Client: The target is an archaeal protein containing an RBP11-like dimerisation domain of DNA-directed RNA polymerase, and my binder is a nanobody, numbered sequentially.

Target: MIKMEKVVFEKNKIKLMFKPFDQGMLNAINKKIWEDKSVKKSGFQVTHPEVGEAIFTLETEKTDAKKVWNNAVAELKKQFKEISN

Starting nanobody: QVQLVETGGGLVQAGGSLRLSCVASGGTFYLIPMGWFRQAPGKERDFVAGIEISSGEAYYQDSVKGRFTISRDNAKNTVYLQMNSLKPEDTAVYYCKAKVSENPGSGFGDAVWGRGTLVTVSS

The predicted pose of the binder on its target:
Amino acid sequence: MIKMEKVVFEKNKIKLMFKPFDQGMLNAINKKIWEDKSVKKSGFQVTHPEVGEAIFTLETEKTDAKKVWNNAVAELKKQFKEISN
Amino acid sequence: QVQLVETGGGLVQAGGSLRLSCVASGGTFYLIPMGWFRQAPGKERDFVAGIEISSGEAYYQDSVKGRFTISRDNAKNTVYLQMNSLKPEDTAVYYCKAKVSENPGSGFGDAVWGRGTLVTVSS
């Protein structure tokens, strides 16, 4: 079960804290996010490896950062469904 | 400051081929992914193809799979887009995009865009 906390939640900037984090999931999300033309900065940093804490940062231009995140998650879910069929 | 410069655009007939190049330069930097976007007249800029610089893993928009191939030359900080079986709907300005970091091995970085190169495919 993924635990997520909103550290920063603004129109063009979000920081999400995961504890524990899933490196594969965050890498996949980061890759999909980078395909969005509005992304200025993205990535995650492990802040407390002993407890599995990481912070994902996403900054966008014009487009709502939450929308970019949600679209990336939706696209990944679609890809998993296509593989399982 | 990192700069991306695209070359290789031009006019080509449908069914033809073009190869685009994108060279990254400007100081000390680490490339994470690089890729191509395109903007057709009256449309938004859309993703075309990307490549992870460290692993060489490539990925493509469905509409170009099997026709376009992205590749890299890490020694030259260059990414290529080989475009085959071109169609009039491939007409667009093609933009190179990179994620650039100051730290080796980091997945965290800033977007940098090239100025674009025009590809026109005539029927």

Which site are we discussing?

Consultant: It spans the target's helical residues Q23, N27, N30, K31, W34 and E35, strand residues K40, K41, S42, F44, Q45 and T57, and loop residues D36, K37, V39 and G43. Every structure and outcome here is computed, and none is measured.

Client: The starting nanobody has no reliable placement, so no contacts to go by. Should P33I in CDR1, with A98W and D110W in CDR3, go into affinity maturation?

Consultant: Optional; predicted binding seems unaffected. The added bulk leaves the placement uncertain, and we keep the starting design.

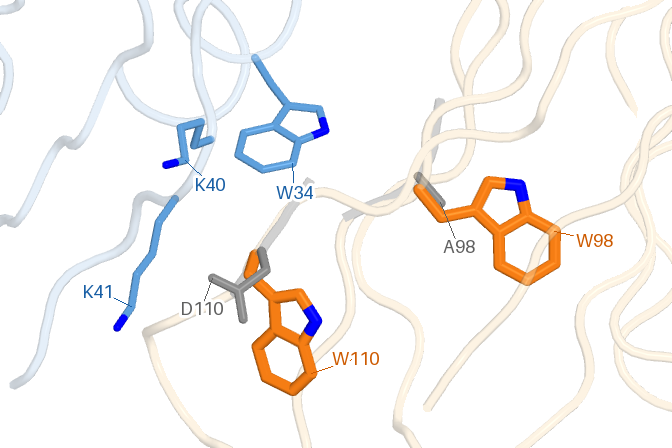
Binder D110W and A98W with target W34, K40 and K41; old side chains are gray, new ones orange and target residues blue. Each close-up shows one of several predicted models, with close polar atoms joined by dashes; some don't hold up in repeat predictions, and the text doesn't count them.

Client: Does D110Y alone, at that same unplaced aspartate, bind better or worse?

Consultant: Neither; the prediction is about the same. The tyrosine lies against target K41, apparently too little to help, so it is not kept.

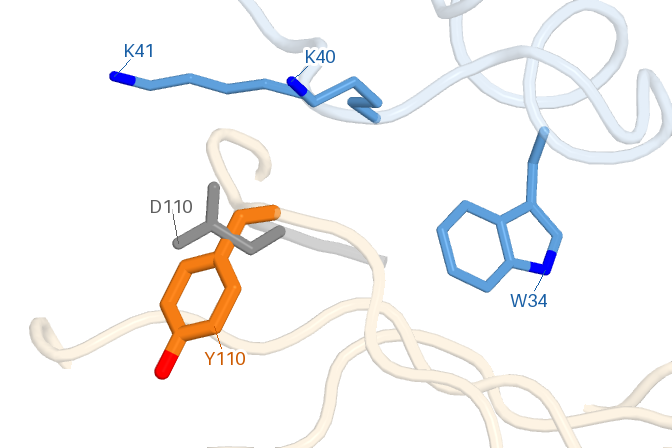
Binder D110Y with target W34, K40 and K41.

Client: Does binding get worse or better with K99R, F108D and G109S, at CDR3 positions with no known partners?

Consultant: Worse, the predictions say. The nanobody remains unplaced, so contacts cannot explain the drop. The start stands.

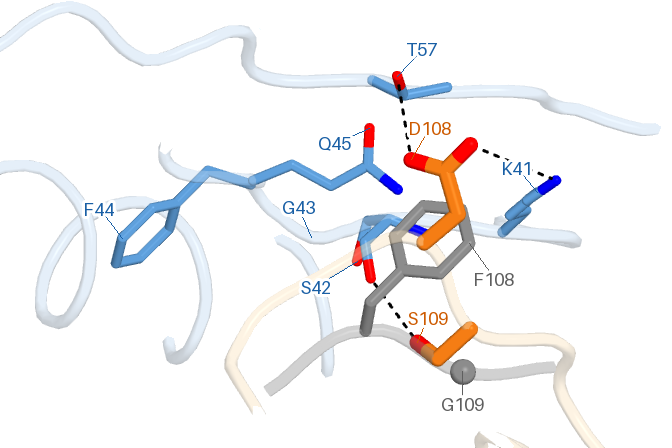
Binder F108D and G109S with target K41, S42, G43, F44, Q45 and T57.

Client: P33I with G107Y in CDR3, again with no established contacts: good idea or bad?

Consultant: Good idea; predicted affinity rises, and this becomes the best design so far. Binder I33 rests against target K31 and W34. Binder Y107 hydrogen-bonds to target Q23, makes a backbone hydrogen bond to N30 and leans on F44. Covering those aromatic residues plausibly anchors both loops, though neither replacement can take sole credit.

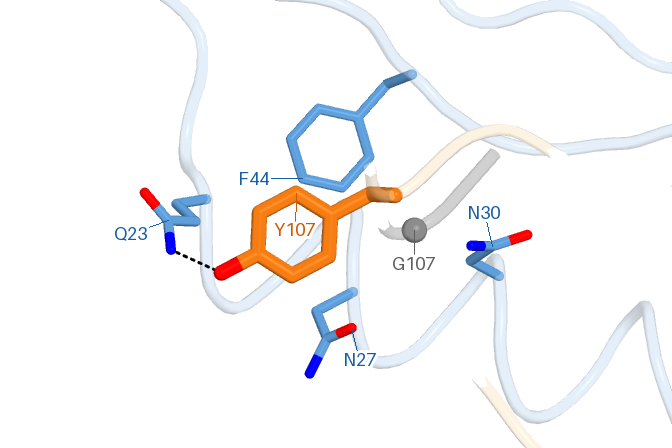
Binder G107Y with target Q23, N27, N30 and F44.

Client: Binder G35 in CDR1 has no consistent target contact. Should G35D go in?

Consultant: No; it seems to undermine predicted binding badly, and the placement becomes unreliable. This spot near target W34 may have no room for a side chain. Glycine stays.

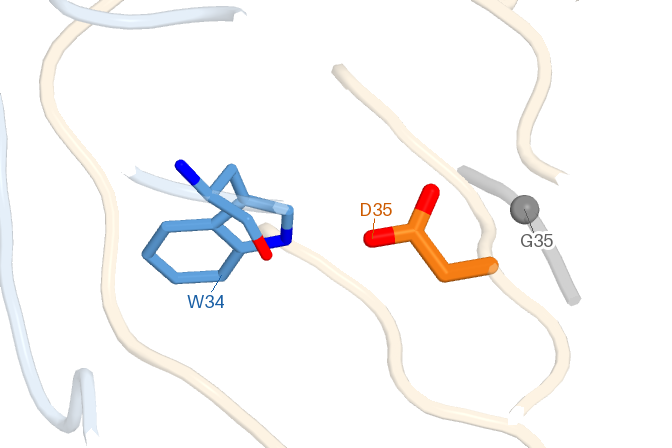
Binder G35D with target W34.

Client: Binder Y107 engages target Q23, N30 and F44. Is Y107P better or worse than the best design so far?

Consultant: Worse; modelled binding drops and no dependable pose remains. Proline lacks an amide hydrogen and restricts the backbone, which probably suits this hydrogen-bonding stretch poorly. We keep tyrosine.

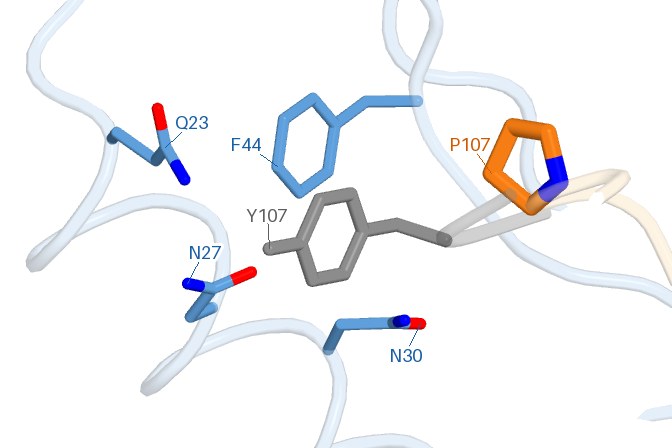
Binder Y107P with target Q23, N27, N30 and F44.

Client: What about Y107L with K97V? Binder K97, in CDR3, lies against target W34 and hydrogen-bonds to the backbone of W34 and D36.

Consultant: Much worse, the predictions say, with the placement lost, so both are dropped. Valine cannot replace lysine's bonds to backbone carbonyls, and leucine lacks tyrosine's hydroxyl. Either loss could contribute.

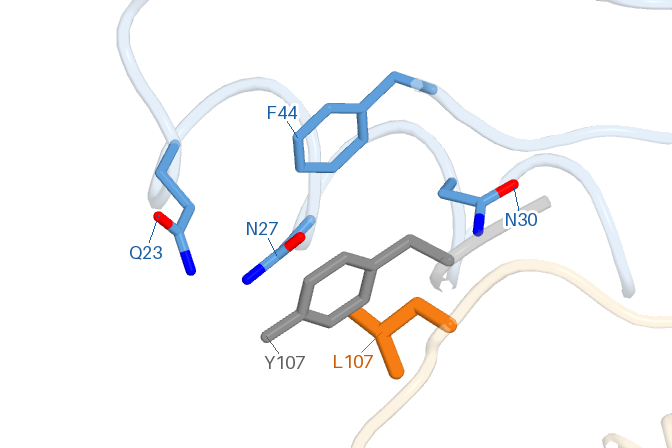
Binder Y107L with target Q23, N27, N30 and F44.

Client: Binder K99 hydrogen-bonds to target N30 and S42 and touches W34. K99L: good idea or bad?

Consultant: Good idea; predicted affinity rises sharply, making this the best design so far. Leucine gives up the hydrogen bonds but stays against W34. Binder Y59 also gains contact with target E35, and binder D110 with target K41. Burying lysine's charge probably cost more than its bonds repaid, whereas leucine suits the tryptophan ring.

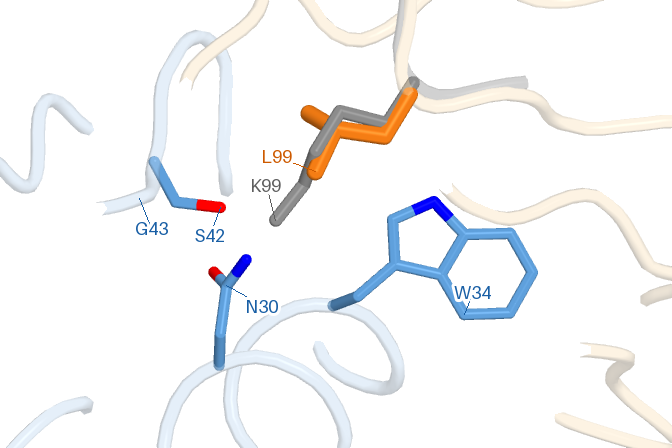
Binder K99L with target N30, W34, S42 and G43.

Client: Binder I33 touches target K31 and W34, and binder D110 forms a salt bridge with target K41. Should I33L and D110S go in?

Consultant: Optional; computed binding seems unaffected, and they are not adopted. Leucine keeps both contacts, while serine only grazes target K40 and K41. Binder E52 gains contact with target K31, and binder Y59 loses target E35. The salt bridge looks dispensable.

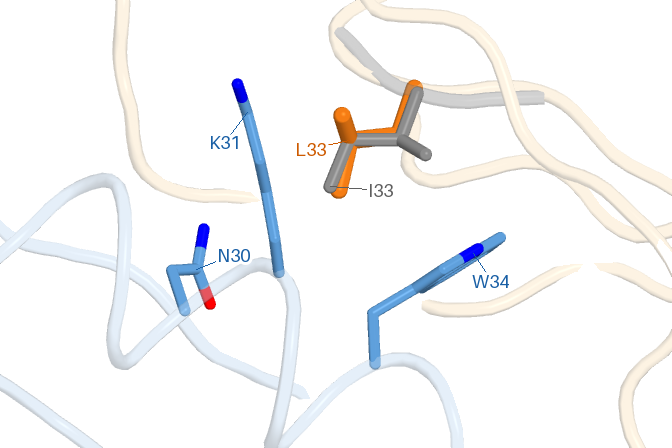
Binder I33L with target N30, K31 and W34.

Client: Binder Y107 now meets target Q23, N27 and F44, binder F108 covers target K41, S42, G43, Q45 and T57, and D110 has its salt bridge. Is Y107M with F108L and D110Q better or worse?

Consultant: Neither; the prediction is about the same, so nothing changes. Methionine loses Q23 and N27 but keeps the contact and backbone pairing with F44. Leucine covers the same patch as phenylalanine, and glutamine still touches K41. Nonpolar coverage and backbone bonds seem to matter more here than aromatic rings or charge.

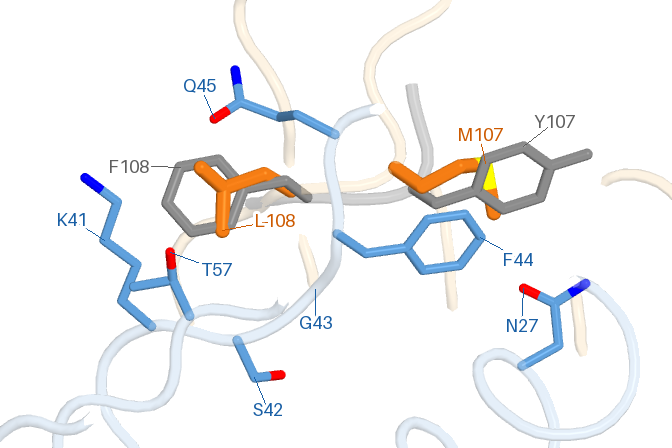
Binder F108L and Y107M with target N27, K41, S42, G43, F44, Q45 and T57.

Client: Binder G109 pairs backbone to backbone with target S42. Does binding get worse or better with G109Y?

Consultant: Far worse in the model, with no trustworthy placement. A ring probably cannot fit where the backbones approach so closely. Glycine stays.

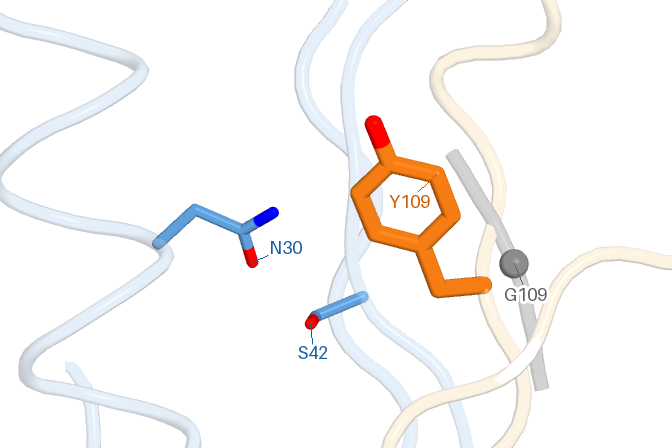
Binder G109Y with target N30 and S42.

Client: And G109R, at that same glycine facing target S42: good idea or bad?

Consultant: Bad idea; predicted binding drops steeply and the pose is again uncertain, so we discard it. A flexible, charged side chain fares no better than a ring, suggesting a need for glycine's size or backbone freedom. The earlier candidate containing G109S fits that reading.

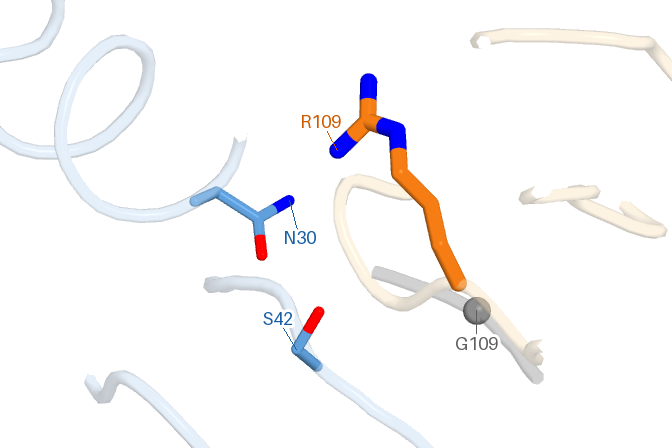
Binder G109R with target N30 and S42.

Client: Binder L99 touches target W34, and F108 covers the target strand around G43. Should L99V and F108H go in?

Consultant: No; they seem to undermine modelled binding severely, leaving no reliable placement. Valine may fall short of W34, and histidine may be too polar for a patch that accepts leucine. This candidate cannot separate the two.

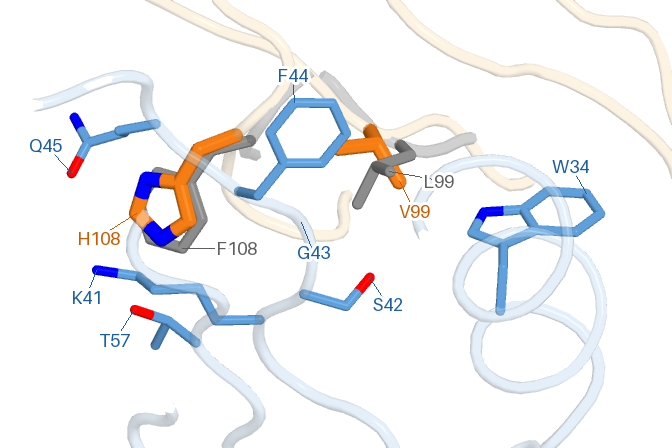
Binder F108H and L99V with target W34, K41, S42, G43, F44, Q45 and T57.

Client: Binder I32 in CDR1 has no regular partner, E57 in CDR2 forms a salt bridge with target K31, and A111 in CDR3 touches target K40 and pairs with its backbone. Is I32L with E57D and A111N better or worse?

Consultant: Better; predicted binding improves, giving a new best design so far. L32 still has no regular partner, and D57 keeps the bridge. N111 retains the backbone pairing and adds hydrogen bonds to target W34 and the backbone of V39. Its amide, which both donates and accepts hydrogen bonds, is a plausible cause, but is not tested alone.

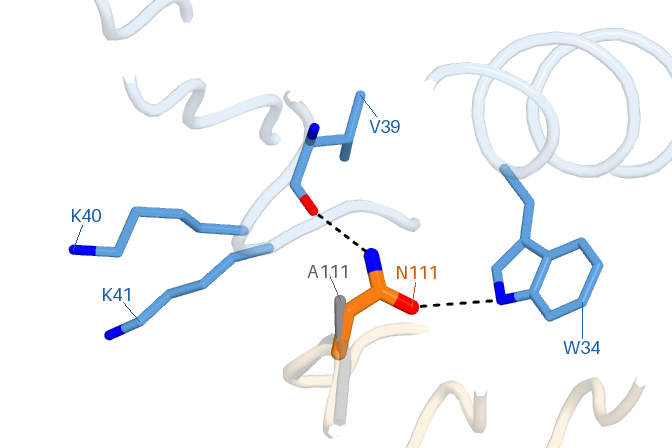
Binder A111N with target W34, V39, K40 and K41.

Client: Binder G35 just brushes target W34, and N111 makes those bonds to W34, V39 and K40. Does binding get worse or better with G35L and N111Y?

Consultant: Far worse, by prediction, and the placement is lost, so neither is kept. Both add bulk near W34. Crowding at binder position 35 would agree with G35D, but tyrosine may also disrupt asparagine's bonds.

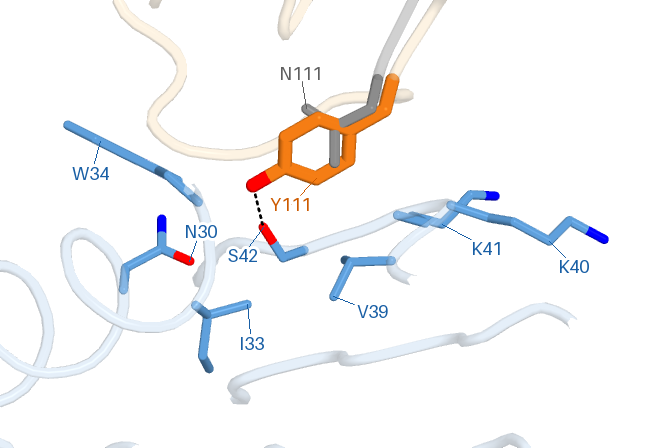
Binder N111Y with target N30, I33, W34, V39, K40, K41 and S42.

Client: Binder I33 touches target K31 and W34, while Y107 engages target Q23 and F44. I33P with Y107G, restoring the starting residues: good idea or bad?

Consultant: Bad idea; predicted binding drops, and we leave them out. Proline keeps W34 but loses K31. Glycine pairs with the F44 backbone and bonds to N30, but has no side chain for Q23 or F44. Binder D57 loses its bridge to K31, while binder Y59 gains contact with W34. Reduced coverage probably explains the decline.

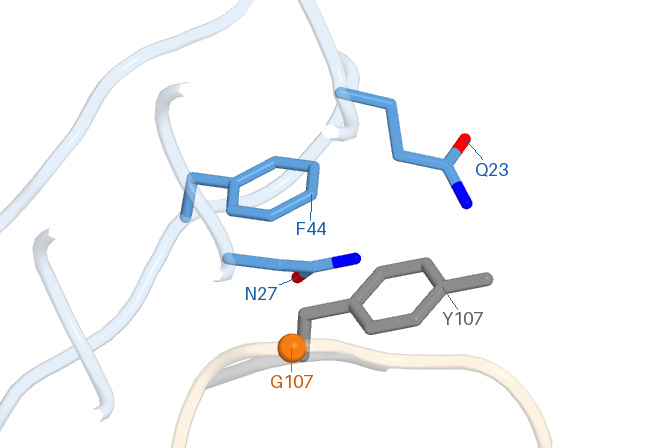
Binder Y107G with target Q23, N27 and F44.

Client: Which design is best overall?

Consultant: The one carrying I32L, P33I, E57D, K99L, G107Y and A111N. It has a confidently modelled interface and is predicted to bind far better than the start.

Final nanobody: QVQLVETGGGLVQAGGSLRLSCVASGGTFYLLIMGWFRQAPGKERDFVAGIEISSGDAYYQDSVKGRFTISRDNAKNTVYLQMNSLKPEDTAVYYCKALVSENPGSYFGDNVWGRGTLVTVSS

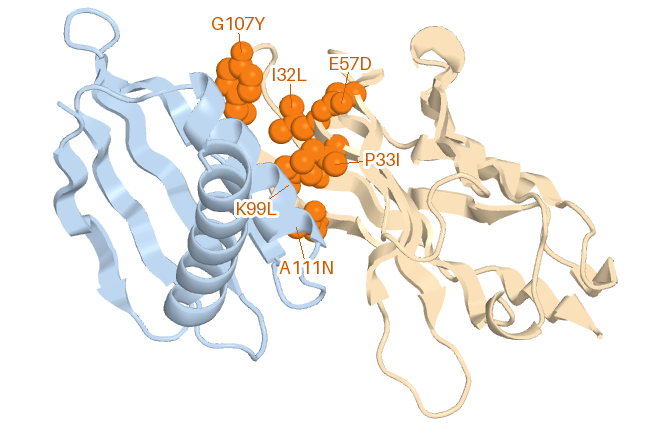
The whole final complex, with the target pale blue, the binder pale orange and side chains that differ from the start as orange spheres.

Client: What does this target want from a binder?

Consultant: The predictions favor surrounding target W34 with nonpolar side chains and well-placed hydrogen bonds. On the binder, that means isoleucine or leucine at 33, leucine rather than lysine at 99, lysine at 97 and asparagine at 111. Binder framework residues F37 and F47 also cover target W34 and E35, while binder E44 and W113 meet target K37, though no candidate varies them. An acidic residue at binder 57 pairs with target K31.

They also favor CDR3 running along the target's strand, with binder 107, 109 and 111 bonded to the backbones of target F44, S42 and K40. Tyrosine or methionine suits 107, phenylalanine or leucine suits 108, and 110 is permissive. The predictions argue against replacing the binder's glycines at 35 and 109, or putting proline at 107. On weaker evidence from combined replacements, they also discourage polar residues at 108, valine at 97 or 99, and a bulky ring at 111.